# Recognition of a HicA-family toxin by an antibody Fv

A lone tyrosine, the only one in its chain, sits on a strand of the target, an addiction module toxin of the HicA family from the Parcubacteria group. The surrounding strands carry basic and small polar side chains, while a helix near the C-terminus mixes basic and acidic ones.

Target sequence: MSPKQKLLNARELTSLAKQVGFVLSRQKGSHMIFYHATGTRLTIPDHGSKPLHPKIVKRILKDIDDATTP

Starting Fv: VH: QVHLVQSGSELKKPGASVKVSCKASGYLENIDALKWVRQAPGQGLEWMGWIIPDIGMLAYAQGFTGRFVFSLDTSVDTAFLEISSLKTEDTGIYYCATEEDDDDDDDDDEEEIKEVWGRGTLVTVSS VL: QSVLTQPPSASGTPGQSVNISCSGSSSNIKRHSVYWYQQLPGTAPKLLIYRDDQRPSGVPDRFSGSKSDTSASLAISGLRSEDEADYYCATTQKGRAHMLFGGGTKLTVL

In silico complex, binder last:
Amino acid sequence: MSPKQKLLNARELTSLAKQVGFVLSRQKGSHMIFYHATGTRLTIPDHGSKPLHPKIVKRILKDIDDATTP
Amino acid sequence: QVHLVQSGSELKKPGASVKVSCKASGYLENIDALKWVRQAPGQGLEWMGWIIPDIGMLAYAQGFTGRFVFSLDTSVDTAFLEISSLKTEDTGIYYCATEEDDDDDDDDDEEEIKEVWGRGTLVTVSS
Amino acid sequence: QSVLTQPPSASGTPGQSVNISCSGSSSNIKRHSVYWYQQLPGTAPKLLIYRDDQRPSGVPDRFSGSKSDTSASLAISGLRSEDEADYYCATTQKGRAHMLFGGGTKLTVL
């Protein structure tokens, strides 16, 4: 089975972010803004359960990974 | 666009205190984090820490966990750095910086990071 | 120990390209996002590059960032006299609430 491209929505990304220590700071319009104790800022567009654009998902996953790996 | 206006130069003696201000000329409620950076004369940049007012998170870099206090007063859109028991080694330029909030409800594009820096406050500590 | 090492100086002539290196480790550059700052004489730092290779609005595309393993590089093409400044790389350190800055590179344009 080929690797599948990840199609994640805001709820799933928020769950991942919170699991690794991001805290919701504020919501501005459709964007949720999170901070990690390392100082990393993360913005997740809140489109509910709709999958986010793959470029946005890739950026968010990189920012989560950036905050959490030694 | 937010502009950060920092207080004027300070000349102090060792043992005194100083309080540097960083006023947002714009919408401080749109600023979600503020960072402090020190630059000693002729030297590089040192990150001092940050404040996230909405969630009560404060962090001080190693070496800045004693005499340095960050605070924020949203009623006057101003952040403060207070340094107590000043030492000659505290001489330098103190910058405040923050990310400009440019969120857009229609925006499906990748988030851009913009930073806004104050012009710095020179603090001179000498006998 | 986390240290970001930059050459203390670099130079070029107008129209030339230069690279400014930033050497780190697996605990900083390899793992975390790299940022680049320009500091013109007597001014505050300005963000040039974030997330290794992204430019904020208003930064010309002749500034570019790259990263390979534990090293990062800022490339400046089409050098201009106004590019004469100090350049700093930066990254985060795991478990610390601050950004680690390199020592800076003074760029001279002759």

All structures and binding effects described here are computed predictions, not experimental findings. Binder residues carry the prefix VH or VL and are numbered sequentially along each chain, rather than by an antibody scheme. Residues without a prefix belong to the target. Each mutant is made from, and compared with, the best design so far.

## CDR-L1 and the helix

The first mutant carries VL S33Y in CDR-L1. The starting design has no reliable modelled pose, so the serine has no assignable partners. The mutant ranks far higher and becomes the best design so far. VL Y33 lies against K62 and hydrogen-bonds to D63 on the helix. A tyrosine offers a broad ring for the aliphatic stem of a lysine and a hydroxyl for a carboxylate, a combination that probably helps settle the Fv in place.

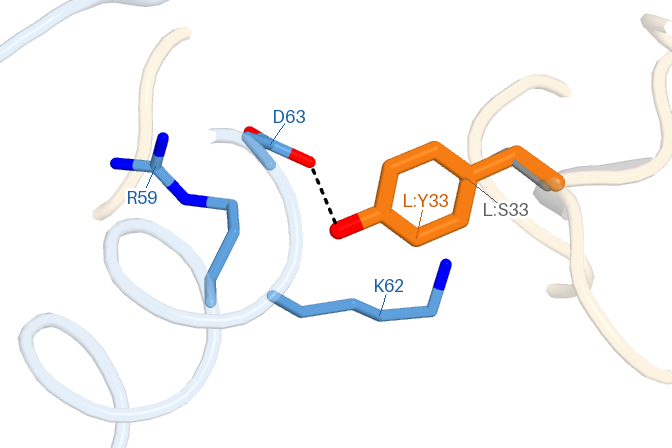
VL S33Y near R59, K62 and D63, with the old binder laid onto the new pose; the old side chain is gray, the new one orange and target residues blue. Only one of the repeated predictions is pictured each time, with dashes for its possible hydrogen bonds; the text follows the consensus of the predictions, so the two can differ.

## The basic strands and their bordering loops

VH D32S, in CDR-H1, removes an aspartate that forms salt bridges with R26, K28 and R41 and also rests against R41. This mutant underperforms in silico. The serine only grazes R26, I33, Y35 and R41, and VH E100 loses its own salt bridge to K28. A small neutral group seems to offer too little in exchange for the charge pairing.

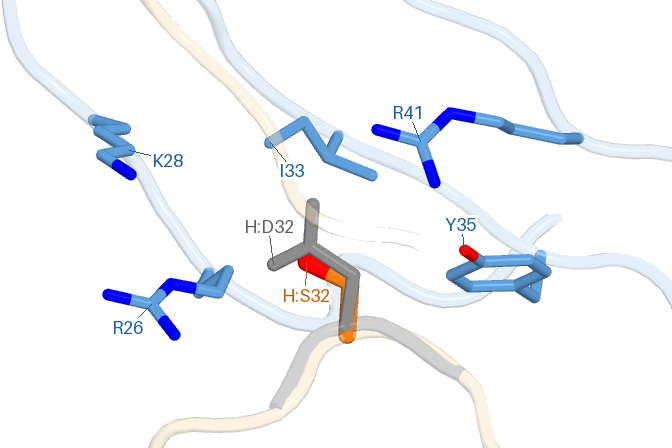
VH D32S among R26, K28, I33, Y35 and R41.

In CDR-H3, VH E111 pairs with R41 and both touches and hydrogen-bonds to T43. Shortening and neutralizing it with VH E111N is predicted to diminish binding. The asparagine makes only a glancing contact with H31, and the hydrogen bond from VL Y33 to D63 also disappears. Either the reach or the charge of the glutamate may matter, since the edit removes both.

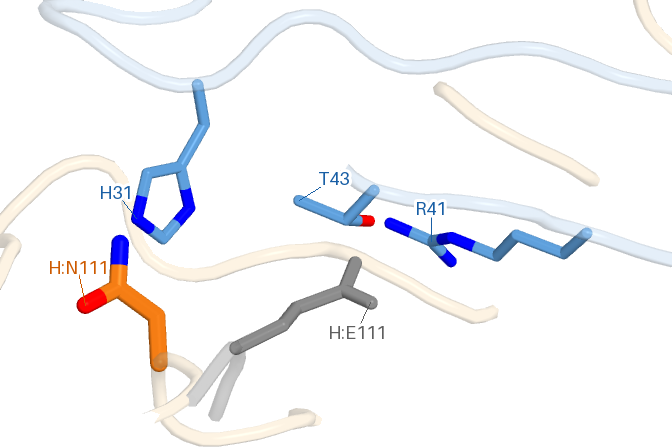
VH E111N with H31, R41 and T43.

VL A97Y enlarges a CDR-L3 residue whose backbone hydrogen-bonds to the backbone of T38. The mutant comes out behind in the prediction. The ring meets A37, but the main-chain bond is gone, as are several CDR-H1 contacts. The added bulk probably shifts a close approach that the alanine permits.

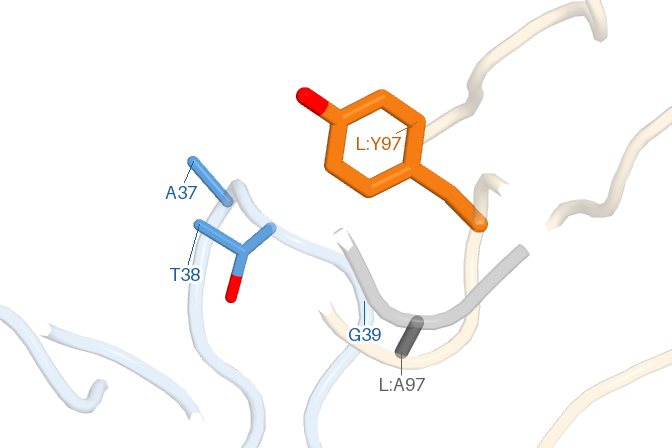
VL A97Y beside A37, T38 and G39, with the old binder laid onto the new pose.

VH I113, in CDR-H3, leans on R41, and VH I113V trims it by one carbon. The edit is predicted to be deleterious. The valine keeps no lasting contact with the target, which suggests that the extra length is needed to reach the arginine.

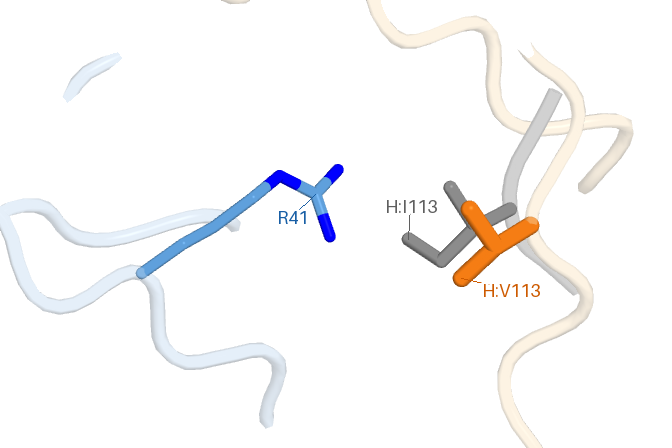
VH I113V near R41.

VH D109E lengthens a CDR-H3 aspartate that only brushes H31, P45 and I56. Although the charge is conserved, the mutant ranks far lower. The glutamate brushes I56 alone. Elsewhere, VH N30 loses its backbone bond to R26 and VH E100 its salt bridge to K28, while VH D107 gains a hydrogen bond to H47. The local contacts do not explain so large a drop; an altered loop conformation is one possibility.

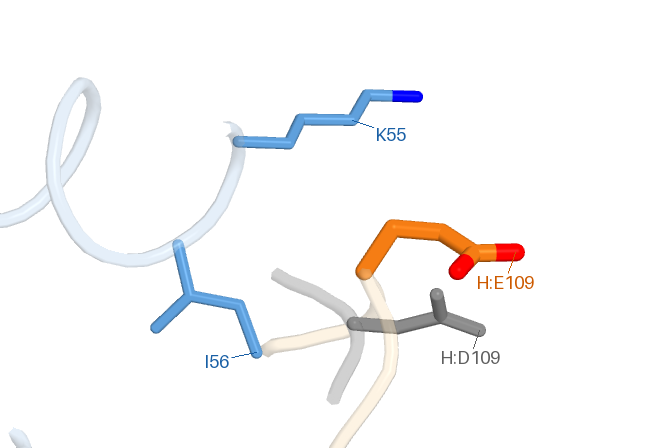
VH D109E near K55 and I56.

VH D32N returns to the aspartate that bridges R26, K28 and R41, keeping its shape while removing its charge. This mutant comes out behind as well. The asparagine hydrogen-bonds to R26, and a new salt bridge from VH D101 to R26 does not make up the difference. Together with the serine result, this suggests that a small side chain here benefits from being negative. VL S33Y remains the only edit retained.

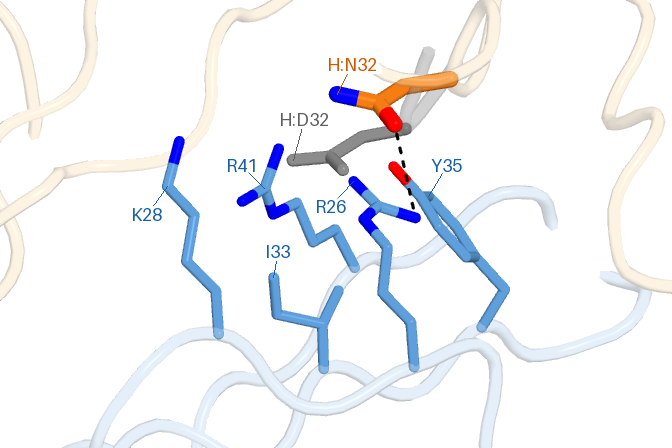
VH D32N with R26, K28, I33, Y35 and R41.

VH D54N makes the same chemical exchange in CDR-H2, at an aspartate in only faint contact with S25 and R26. The mutant outperforms the best design so far in silico and takes its place. VH N54 fits against S25 and hydrogen-bonds to its backbone. VH W50 now meets A37, and VH D32 settles against I33 and Y35, although both it and VH E100 lose their salt bridges to K28. The likely advantage is that an amide can donate a hydrogen bond as well as accept one, whereas the old carboxylate had no firm partner.

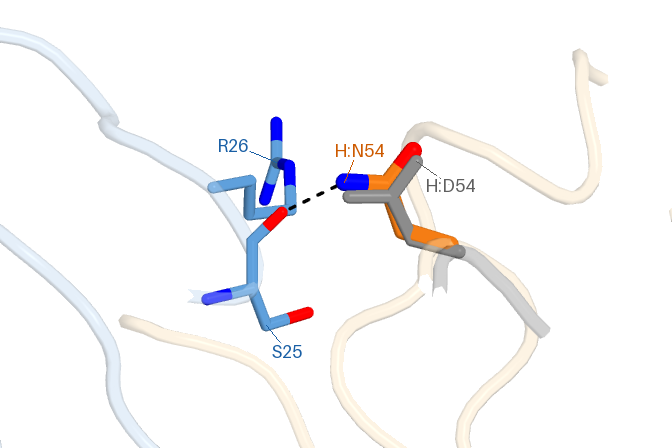
VH D54N beside S25 and R26.

The reverse exchange, VH N30D, alters a CDR-H1 residue that binds R26 through a backbone hydrogen bond. It is predicted to be neutral and is not kept. The aspartate preserves that bond and adds a salt bridge to R26. The cost of stripping water from the charges may cancel the benefit of pairing them.

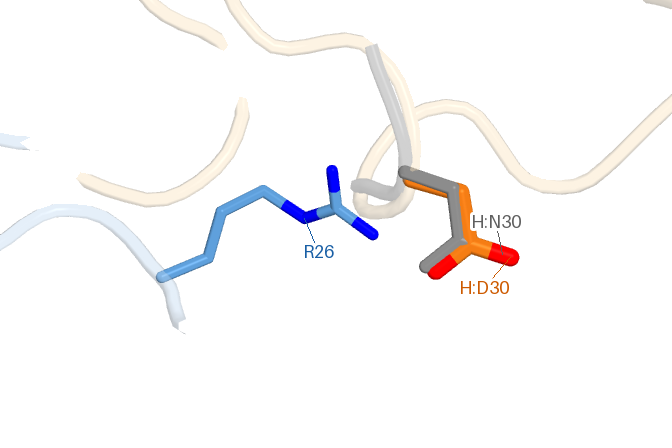
VH N30D beside R26.

## The threonine loop and the C-terminal end

VL T92R places a long, basic side chain in CDR-L3, where the threonine has no persistent contact with the target. The edit is predicted to boost binding and joins VL S33Y and VH D54N in the best design so far. VL R92 hydrogen-bonds to the T38 backbone and to T40, and also lies along T40. Nearby, VL H32 gains a bond to the D66 backbone. The arginine appears to span a gap that threonine cannot, bringing hydrogen-bond donors to oxygen atoms of the target.

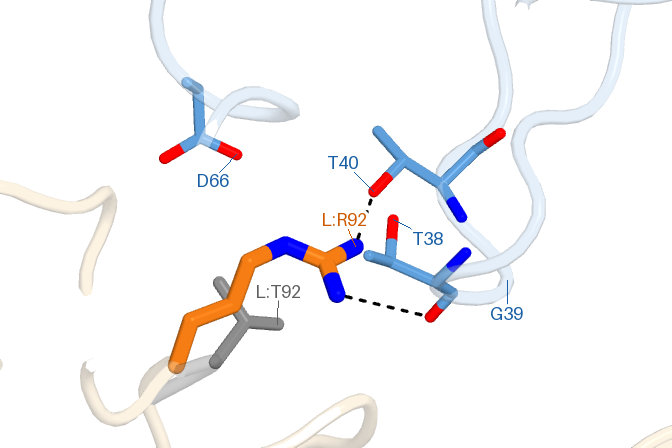
VL T92R with T38, G39, T40 and D66, the old binder laid onto the new pose.

VL R31, in CDR-L1, rests on D65, forms a salt bridge with it and hydrogen-bonds to its backbone. With VL R31M, the design ranks about level, and the arginine is retained. The methionine turns to T69, while VL R92 trades T40 for contacts with T38 and the D66 backbone. These new contacts may offset the lost ones, or the salt bridge may contribute little.

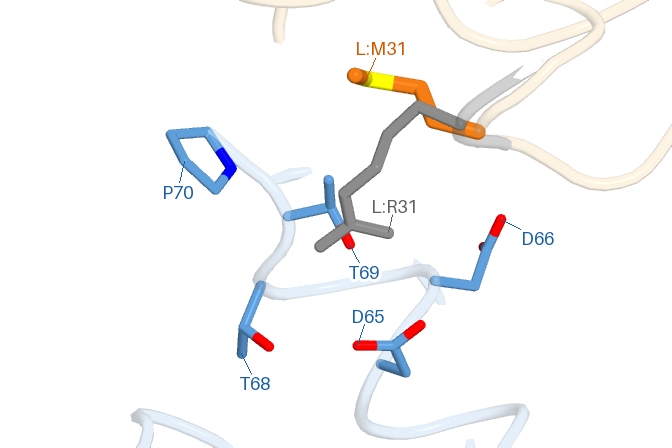
VL R31M near D65, D66, T68, T69 and P70.

## Around Y35 and at the rim

At this stage VH D32 forms salt bridges with R26 and R41 and lies against I33, Y35 and R41. Replacing it with an aromatic ring, VH D32Y, is predicted to be neutral, and the edit is set aside. The tyrosine rests on R26, VH I55 reaches Y35, and VH E29 pairs with K28, while several hydrogen bonds elsewhere lapse. A ring against an arginine may repay the lost charge in a way that serine and asparagine do not, though those were tested in an earlier background.

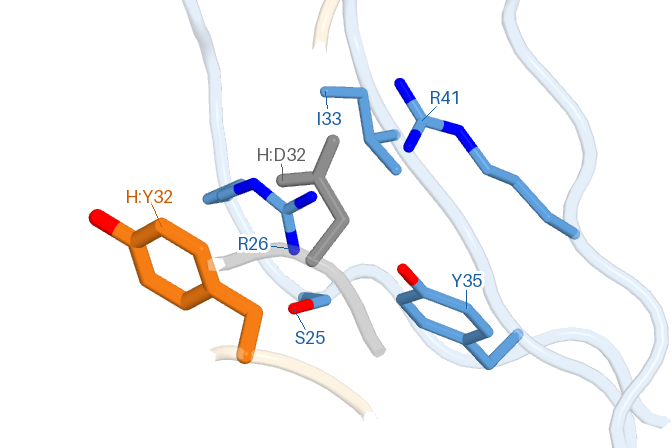
VH D32Y with S25, R26, I33, Y35 and R41.

VL Q93E adds a negative charge at a CDR-L3 position with no stable target partner. The mutant comes out even in the prediction and is not carried forward. The glutamate finds no partner either, so the charge presumably goes unused.

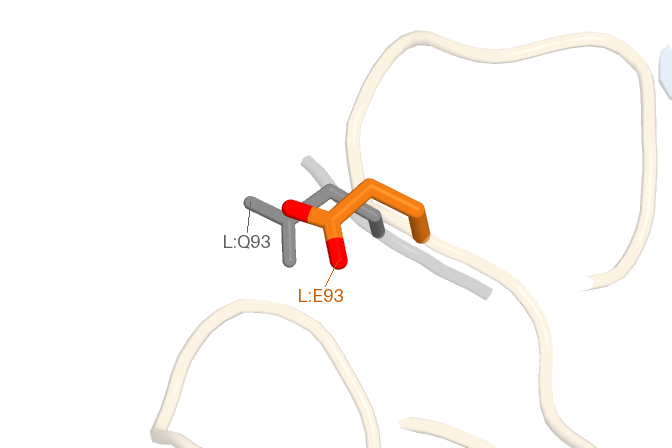
VL Q93E, with no target residue close enough to be drawn.

VH D32F again replaces the aspartate that pairs with R26 and R41 and touches I33 and Y35. It performs on a par with the best design so far in silico, and the aspartate stays. Like tyrosine, the phenylalanine lies on R26, and VH I55 again meets Y35. The matching results suggest that the ring supplies the compensation and the hydroxyl adds little.

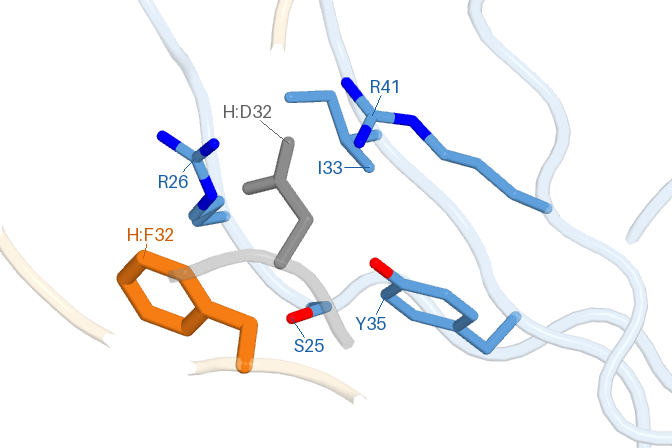
VH D32F with S25, R26, I33, Y35 and R41.

VH I55L moves the branch point of a CDR-H2 side chain that sits on V23 and S25. This edit is predicted to be beneficial and is kept. The leucine holds both contacts and extends to Y35. VH D32 gains a hydrogen bond to Y35 while releasing I33 and R41, and the VH E99 backbone bonds to R41. Branching farther from the main chain probably lets the same nonpolar volume fit this surface better.

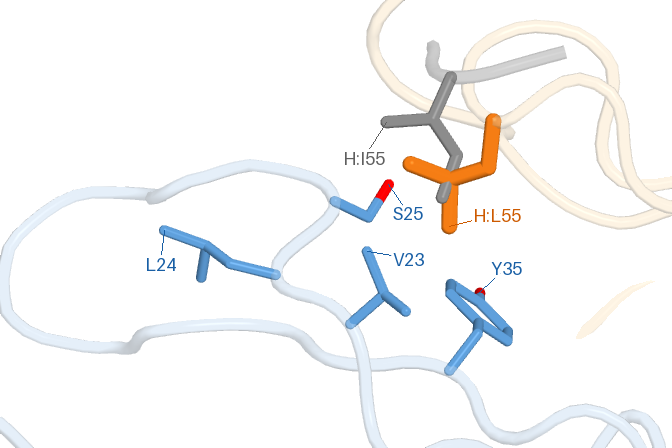
VH I55L with V23, L24, S25 and Y35.

## The whole interface

The best design overall combines VL S33Y + VH D54N + VL T92R + VH I55L. It ranks far higher than the start, and its interface is predicted with confidence.

Final Fv: VH: QVHLVQSGSELKKPGASVKVSCKASGYLENIDALKWVRQAPGQGLEWMGWIIPNLGMLAYAQGFTGRFVFSLDTSVDTAFLEISSLKTEDTGIYYCATEEDDDDDDDDDEEEIKEVWGRGTLVTVSS VL: QSVLTQPPSASGTPGQSVNISCSGSSSNIKRHYVYWYQQLPGTAPKLLIYRDDQRPSGVPDRFSGSKSDTSASLAISGLRSEDEADYYCATRQKGRAHMLFGGGTKLTVL

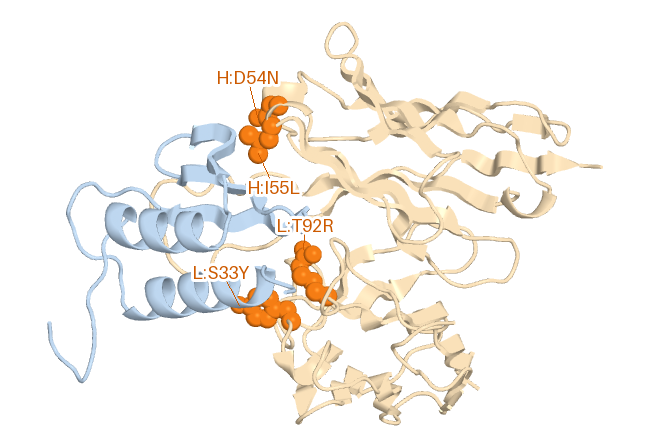
The final complex, with the target pale blue, the binder pale orange and side chains that differ from the start shown as orange spheres.

On the helix, the predictions favor a tyrosine at VL 33, covering K62 and bonding to D63. The threonine loop suits a long hydrogen-bond donor, arginine, at VL 92, with a small residue at VL 97. Along the strands, they favor a neutral amide at VH 54 for S25 and a leucine at VH 55 for V23 and Y35.

The basic patch of R26, K28 and R41 is met by carboxylates, chiefly VH D101 in the final model, with VH D32 on R26 and VH E111 at neighboring T43. VH 32 tolerates an aromatic ring, but small neutral residues there are predicted to diminish binding. The predictions also argue against replacing VH E111 with asparagine, shortening VH I113 and, above all, lengthening VH D109. Extra negative charge at VH 30 or VL 93 brings no computed gain, even where it creates a salt bridge.